# A two-helix minibinder against a phage N-6-adenine-methyltransferase

The starting design is a 71-residue minibinder that lays two helices across a loop-rich face of its target, a phage N-6-adenine-methyltransferase from bacteria. All structures and effects on binding described here come from computer modelling rather than experiment.

Target sequence: MINNGLMSSLTDEWATPQNLFDELNAEFNFNLDVCANEFNAKCDSYFSKEQNGLAQDWVGVCWMNPPYGREIGDWMRKAYLSAESGQATVVCLVPARTDTRWWHEFAMNGEFRLIRGRVKFVDAEGGGEKPAPFPSAIVVFRAKND

Starting binder: SKAERQAKLREMRALRKQMRAIYMKMKKLAAAGSDNPEEMAELEKQYKELKIKLNETREEYMKEYKEYRAQ

This is the structural model for those sequences.
Amino acid sequence: MINNGLMSSLTDEWATPQNLFDELNAEFNFNLDVCANEFNAKCDSYFSKEQNGLAQDWVGVCWMNPPYGREIGDWMRKAYLSAESGQATVVCLVPARTDTRWWHEFAMNGEFRLIRGRVKFVDAEGGGEKPAPFPSAIVVFRAKND
Amino acid sequence: SKAERQAKLREMRALRKQMRAIYMKMKKLAAAGSDNPEEMAELEKQYKELKIKLNETREEYMKEYKEYRAQ
């Protein structure tokens, strides 16, 4: 009998588009992916879902592609505070939801770059690319260092 | 040391490559509709063992990296 639990958890991950990551990585040189798994991580070092990146210390130059649900504000808060403490620079790929509380409370404190067109996420099962049903932005929270 | 941190990064990369290979074997077996639960169970065991080692190496790397940054 096939164990559906392991197979199910491995097949439902979305990947950051590689070309977008590569352009930003050339600029920032990321050392940590704060929200990933062993298949979609863009850095050799990453926090998995089981580890819960929100509970971890973010250090260095971090890539963040968080879940796009109700918890996105928590991820944005963590990214902002990690930069304010001087521990990390965090580059976030998020929906350009400029009407949200988390946009005004956190994203507006960073540098943001609006992405022209729709970001196409790669299906882990190889089903091809699927454009996001929303516009996207890159938000940069730079570490507070002198 | 920098050499030790770099070796850990290479190990993590190698472990992920091995895990991907095992996952692809499991996916092929599942797609074939094979009634071979012992083979699937063995692959799952190997995958879990590698995942534990990967998680341990990642935690060690992050601890060393944080210590380096604090200097």

Binder helix 1 follows the target loop from Glu38 to Asp44, with Arg16 and Arg20 hydrogen-bonding to its backbone and Tyr23 resting on the target's Phe39. Helix 2 runs from the target's Glu38 and Glu50, past Tyr46, to Asp57 and Val59. Each step substitutes binder residues in the current lead, the best design up to that point.

## The rim of the Glu38 and Tyr46 surface

The first step, E44G with L54F, is predicted to be strongly deleterious. In the lead, binder Glu44 only grazes the target's Asn3, and Leu54 lightly touches its Glu38 and Tyr46. The variant has no reliable pose, so its contacts cannot be read. Glycine may weaken helix 2, or the rigid phenyl ring may fit poorly beside Tyr46.

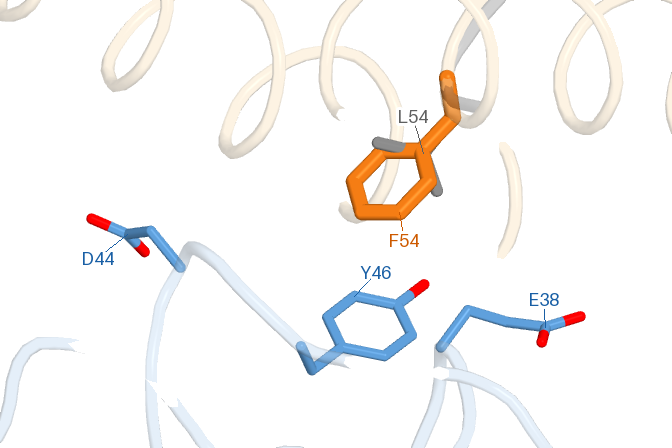
L54F overlaid on the earlier pose near target Glu38, Asp44 and Tyr46, with the old side chain gray, the new one orange and target residues blue. In every panel, a dashed line is a polar contact in that particular model; the discussion ignores those that don't recur across predictions.

With E44Q and K51R, computed binding falls sharply. Binder Lys51 forms salt bridges to the target's Glu38 and Glu50. Arginine keeps that charge and position 44 makes little contact, so the old contacts do not explain why the model can no longer place the binder.

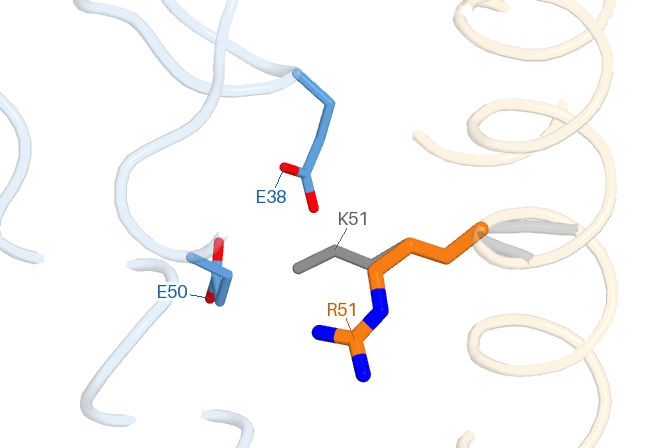
K51R overlaid on the earlier pose, with target Glu38 and Glu50.

Pairing R20L with E44D is also predicted to be very deleterious. Binder Arg20 lies against the target's Phe39 and hydrogen-bonds to its backbone, which a leucine side chain cannot do. Aspartate is also a poorer helix former than glutamate. Either could account for the uncertain pose.

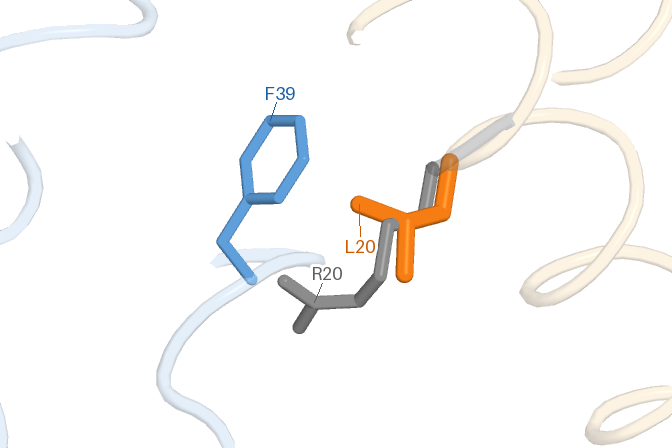
R20L overlaid on the earlier pose, with target Phe39.

## Phe39 and the segment around Ser45

Y23L and R58Y together send computed binding far down. Binder Tyr23 covers the target's Leu10 and Phe39, while Arg58 hydrogen-bonds to the target's Gln51 and the backbone of Tyr46. No convincing complex forms, perhaps because leucine covers less surface or because a ring cannot reproduce arginine's bonds.

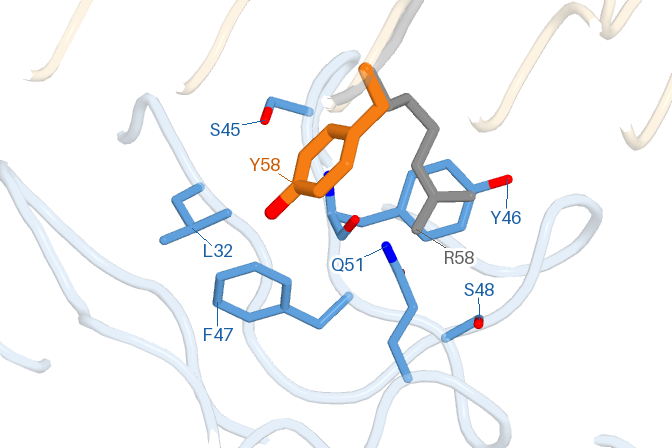
R58Y overlaid on the earlier pose, with target Ser45, Tyr46, Phe47 and Gln51.

The next step, M24F with R58N, is predicted to be beneficial, and both substitutions enter the current lead. Binder Met24 had no lasting contact, whereas Phe24 packs against the target's Phe39. Asn58 gives up the bond to Gln51 but keeps the one to the Tyr46 backbone and adds one to Ser45; its short amide seems well matched to these nearby polar groups. Elsewhere, binder Met12 reaches Ser45, Arg13 settles against Asp44 and Arg20 bonds to the Glu38 backbone, while Tyr47 leaves Phe39. The gain cannot be assigned to either substitution alone.

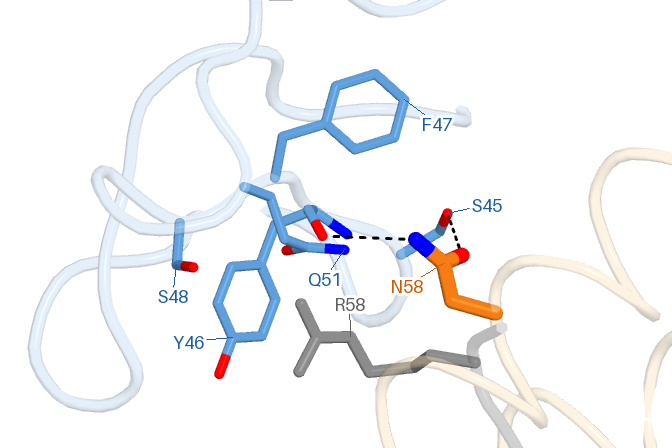
R58N with target Ser45, Tyr46, Phe47, Ser48 and Gln51.

Computed binding drops steeply when Y23L is combined with R69K, and the lead stays as it is. Binder Tyr23 now touches the target's Phe39 and hydrogen-bonds to Glu125, while Arg69 lies over Val59 and Gly60. Leucine has neither ring nor hydroxyl, and for a second time a variant carrying it lacks a dependable pose.

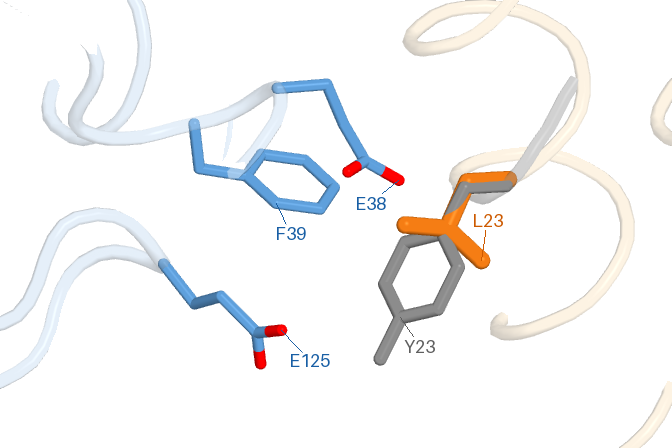
Y23L overlaid on the earlier pose, with target Glu38, Phe39 and Glu125.

F24Y with K66G is predicted to be strongly deleterious. Binder Tyr24 still packs on the target's Phe39, but Gly66 loses lysine's salt bridge to Asp57 and only brushes Val59. Binder Arg13, Arg20 and Arg69 also lose some packing. The missing charge and a glycine within the helix are plausible causes, though the added hydroxyl may contribute.

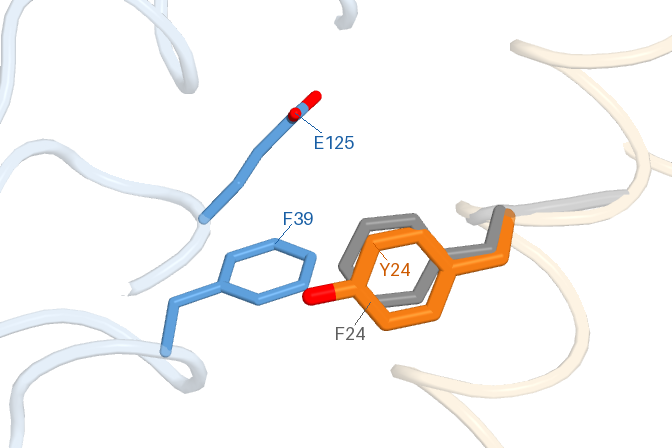
F24Y with target Phe39 and Glu125, the old binder overlaid on the new pose.

## The Glu38 loop and the Val59 patch

For R16P with Y61T, computed binding goes far down. Binder Arg16 hydrogen-bonds to the backbone of the target's Glu38 and Ala41, and Tyr61 rests on Ser45. Proline would remove those bonds and probably distort helix 1, while threonine offers less surface than tyrosine. The model finds no clear placement.

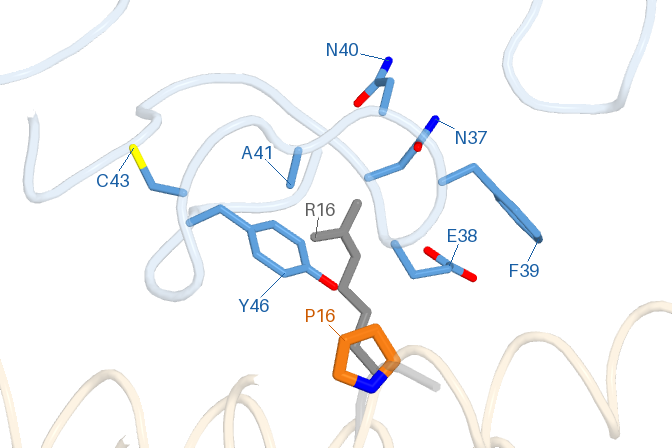
R16P overlaid on the earlier pose, with target Glu38, Phe39 and Ala41.

M62A together with R69K is predicted to be deleterious. Binder Ala62 no longer reaches the target's Leu32 as methionine did, and Lys69 keeps Val59 but loses Gly60. Arg16 and Arg20 on the other helix also shed contacts. Long side chains appear useful for spanning this end of the site.

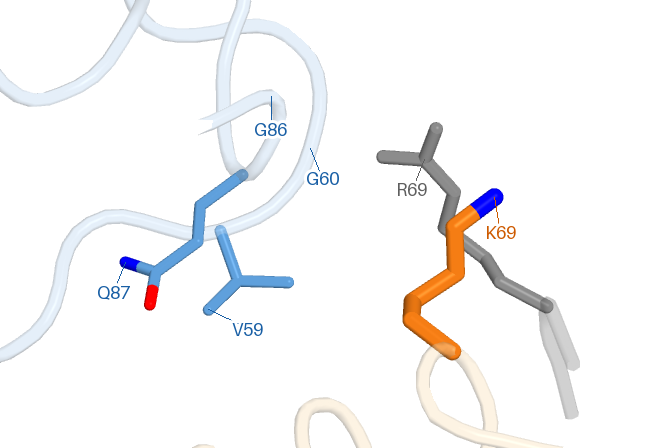
R69K with target Val59, Gly60, Gly86 and Gln87.

Y23E and Y47W bring a large fall in computed binding, with no trustworthy pose. Binder Glu23 would replace a ring on the target's Phe39 with a negative charge near Glu125. Trp47 would add bulk and remove the hydroxyl that bonds to the target's Glu38. Both look ill suited to these acidic neighbours.

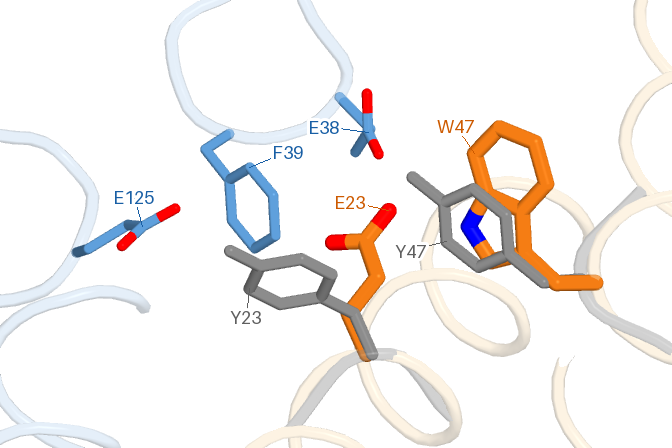
Y23E and Y47W overlaid on the earlier pose, with target Glu38, Phe39 and Glu125.

The combination of K27E and N58L is predicted to be highly deleterious. Reversing the charge of binder Lys27 would turn a salt bridge with the target's Glu125 into repulsion, and leucine cannot make Asn58's bonds to Ser45 and Tyr46. These are inferences from the lead, since the variant's placement is uncertain.

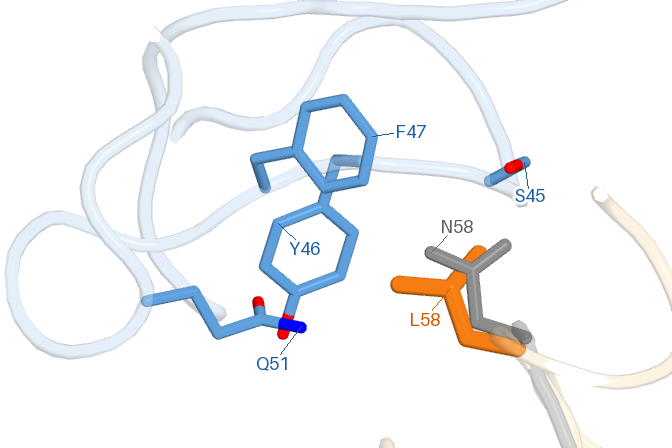
N58L overlaid on the earlier pose, with target Ser45, Tyr46, Phe47 and Gln51.

R16K with Y65K lowers computed binding greatly and leaves the pose unresolved. Lysine retains the charge of binder Arg16 but lacks its broad guanidinium group, which can bridge backbone carbonyls such as those of the target's Glu38 and Ala41. At position 65, it replaces a ring that covers the target's Asn31, Val59 and Gly60.

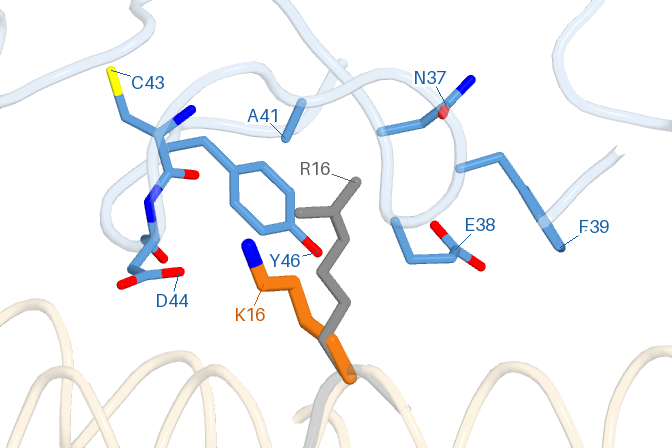
R16K overlaid on the earlier pose, with target Glu38, Ala41 and Cys43.

A strongly deleterious effect is likewise predicted for R16H with N55T. Histidine is probably too short to grip the target loop, and threonine may lose binder Asn55's hydrogen bond to the target's Gln51. All three replacements of Arg16 have come with unreliable poses, which suggests a need for arginine, although each had a partner substitution.

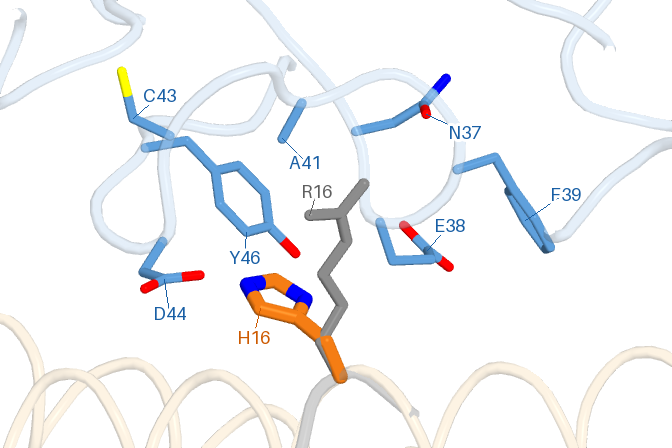
R16H overlaid on the earlier pose, with target Glu38, Ala41 and Cys43.

Computed binding goes down sharply with Y47Q and Y65F. Binder Phe65 preserves the packing on the target's Asn31, Val59 and Gly60. Gln47, however, loses the hydrogen bond to Glu38 and merely skims Phe39, while binder Arg16 and Arg20 loosen their hold on the same loop. That points to position 47 as the likelier cause.

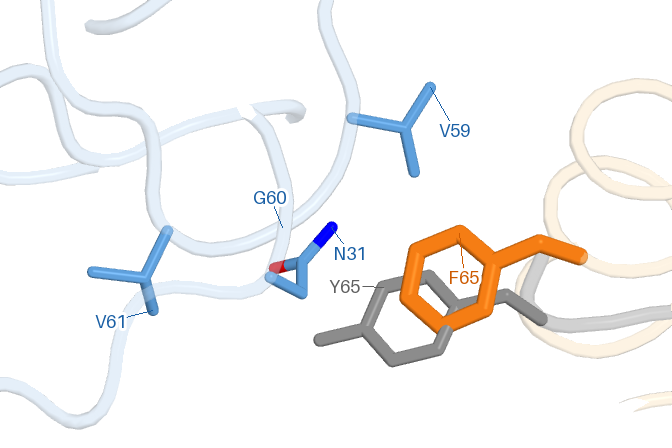
Y65F with target Asn31, Val59, Gly60 and Val61.

M19H with F24T is predicted to be very deleterious. Binder His19 keeps methionine's packing on the target's Glu38 and adds a hydrogen bond, but Thr24 no longer holds Phe39, and Arg69 slips off Gly60. The new bond apparently does not make up for the lost aromatic contact.

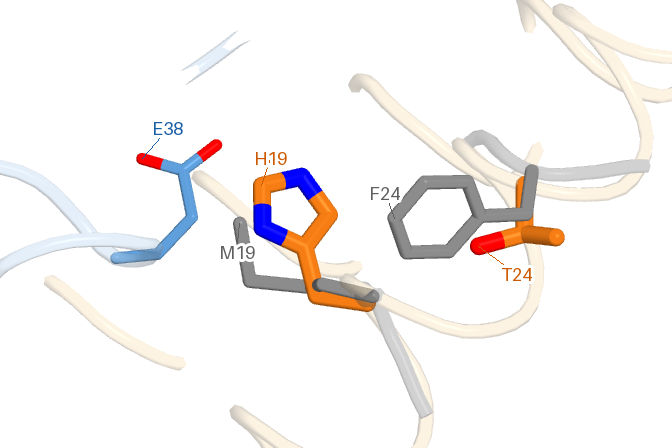
M19H and F24T with target Glu38, the old binder overlaid on the new pose.

## The Tyr46 segment and its flanks

With N58Q and R69N, computed binding goes down. Binder Gln58, one methylene longer, keeps the bond to the target's Tyr46 backbone and touches Phe47 but loses Ser45. Asn69 falls out of steady contact with Val59 and Gly60, though binder Met62 gains Val59. Side-chain length may matter at both positions.

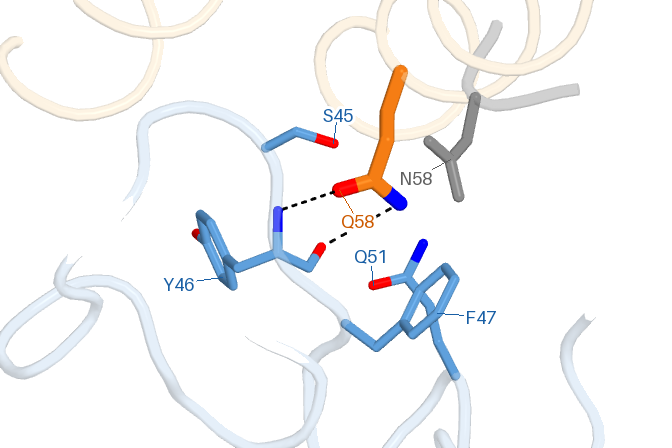
N58Q with target Ser45, Tyr46, Phe47 and Gln51.

R20I with Y23I is predicted to be strongly deleterious, and no credible pose emerges. Both binder residues pack on the target's Phe39, with Arg20 also bonding to the Glu38 backbone and Tyr23 to Glu125. Isoleucines supply neither bond, so hydrophobicity alone seems insufficient here.

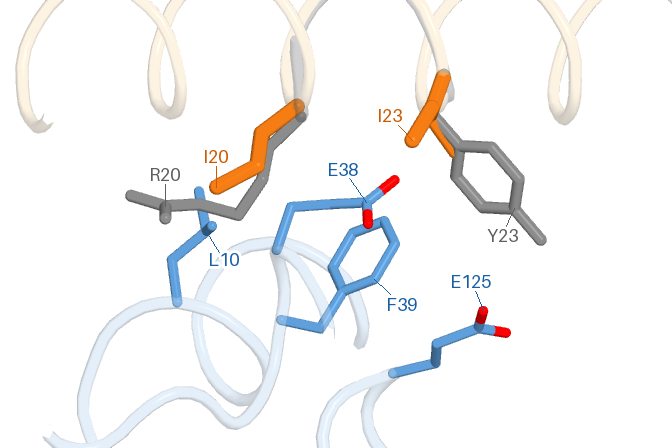
R20I and Y23I overlaid on the earlier pose, with target Leu10, Glu38, Phe39 and Glu125.

E44K with L54R raises computed binding greatly, and both are carried into the current lead. Binder Leu54 simply packed on the target's Tyr46. Arg54 keeps that contact and hydrogen-bonds to the Tyr46 backbone, its side chain and Gln51. Binder Asn55 gains bonds to Ser48 and, through its own backbone, Gln51; Met62 reaches Phe47, while Asn58 loses some packing on Ser45.

Arginine's reach and hydrogen-bond donors, which phenylalanine lacked in the first step, offer the most direct explanation. Binder Lys44 makes no steady contact, but its charge could still help near an acidic surface, and the two substitutions are not tested separately.

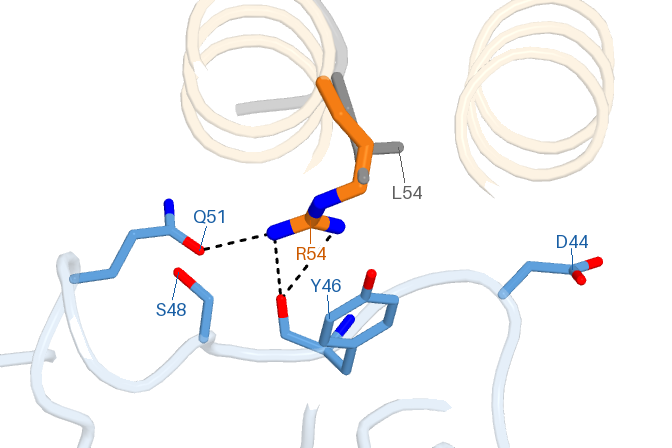
L54R with target Asp44, Tyr46, Ser48 and Gln51.

M12Y with Y23N is predicted to be strongly deleterious and is not kept. Tyrosine may crowd the target's Ser45, where binder Met12 rests, and asparagine removes the ring that Tyr23 sets against Phe39. As with every other replacement of Tyr23, the pose becomes uncertain.

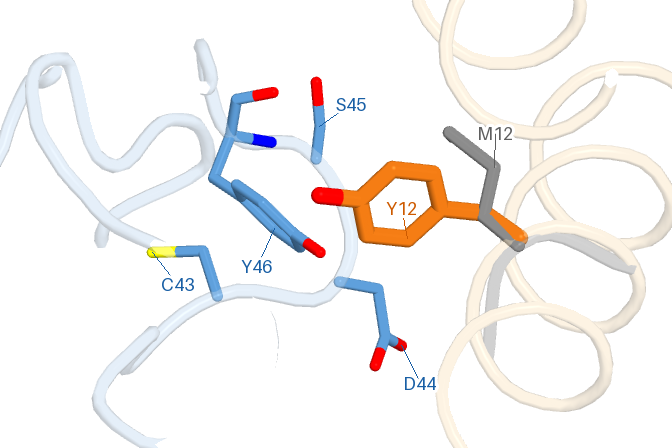
M12Y overlaid on the earlier pose, with target Cys43, Asp44, Ser45 and Tyr46.

## The whole interface

The best design carries M24F, E44K, L54R and R58N. It has a confidently modelled interface, and its predicted binding is far better than that of the starting design.

Final binder: SKAERQAKLREMRALRKQMRAIYFKMKKLAAAGSDNPEEMAELKKQYKELKIKRNETNEEYMKEYKEYRAQ

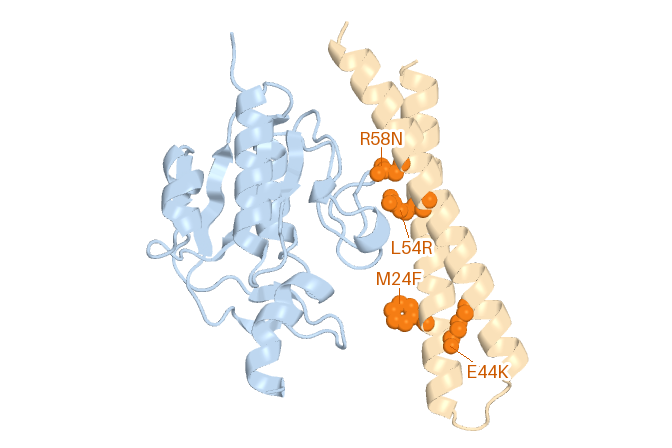
The final complex, with the target pale blue, the binder pale orange and side chains that differ from the start as orange spheres.

Because substitutions came in pairs, preferences at single positions remain inferences. At the target's Glu38 loop, the predictions favor binder Arg16 and Arg20 to engage the backbone, Tyr47 to bond with Glu38, and Tyr23 and Phe24 to cover Phe39. From the target's Ser45 to Gln51, they favor hydrogen-bonding side chains of suitable length: a long arginine at binder position 54 and short asparagines at 55 and 58.

Around the target's Leu32 and Val59, the predictions favor the broad packing of binder Met62, Tyr65 and Arg69. Binder Arg13, Lys51 and Lys66 supply positive partners for the target's Asp44, Glu50 and Asp57. They disfavor acidic side chains facing the target's carboxylates, glycine or proline within the helices, shortened packing residues, and hydrophobic replacements for side chains that hydrogen-bond to the target's backbone.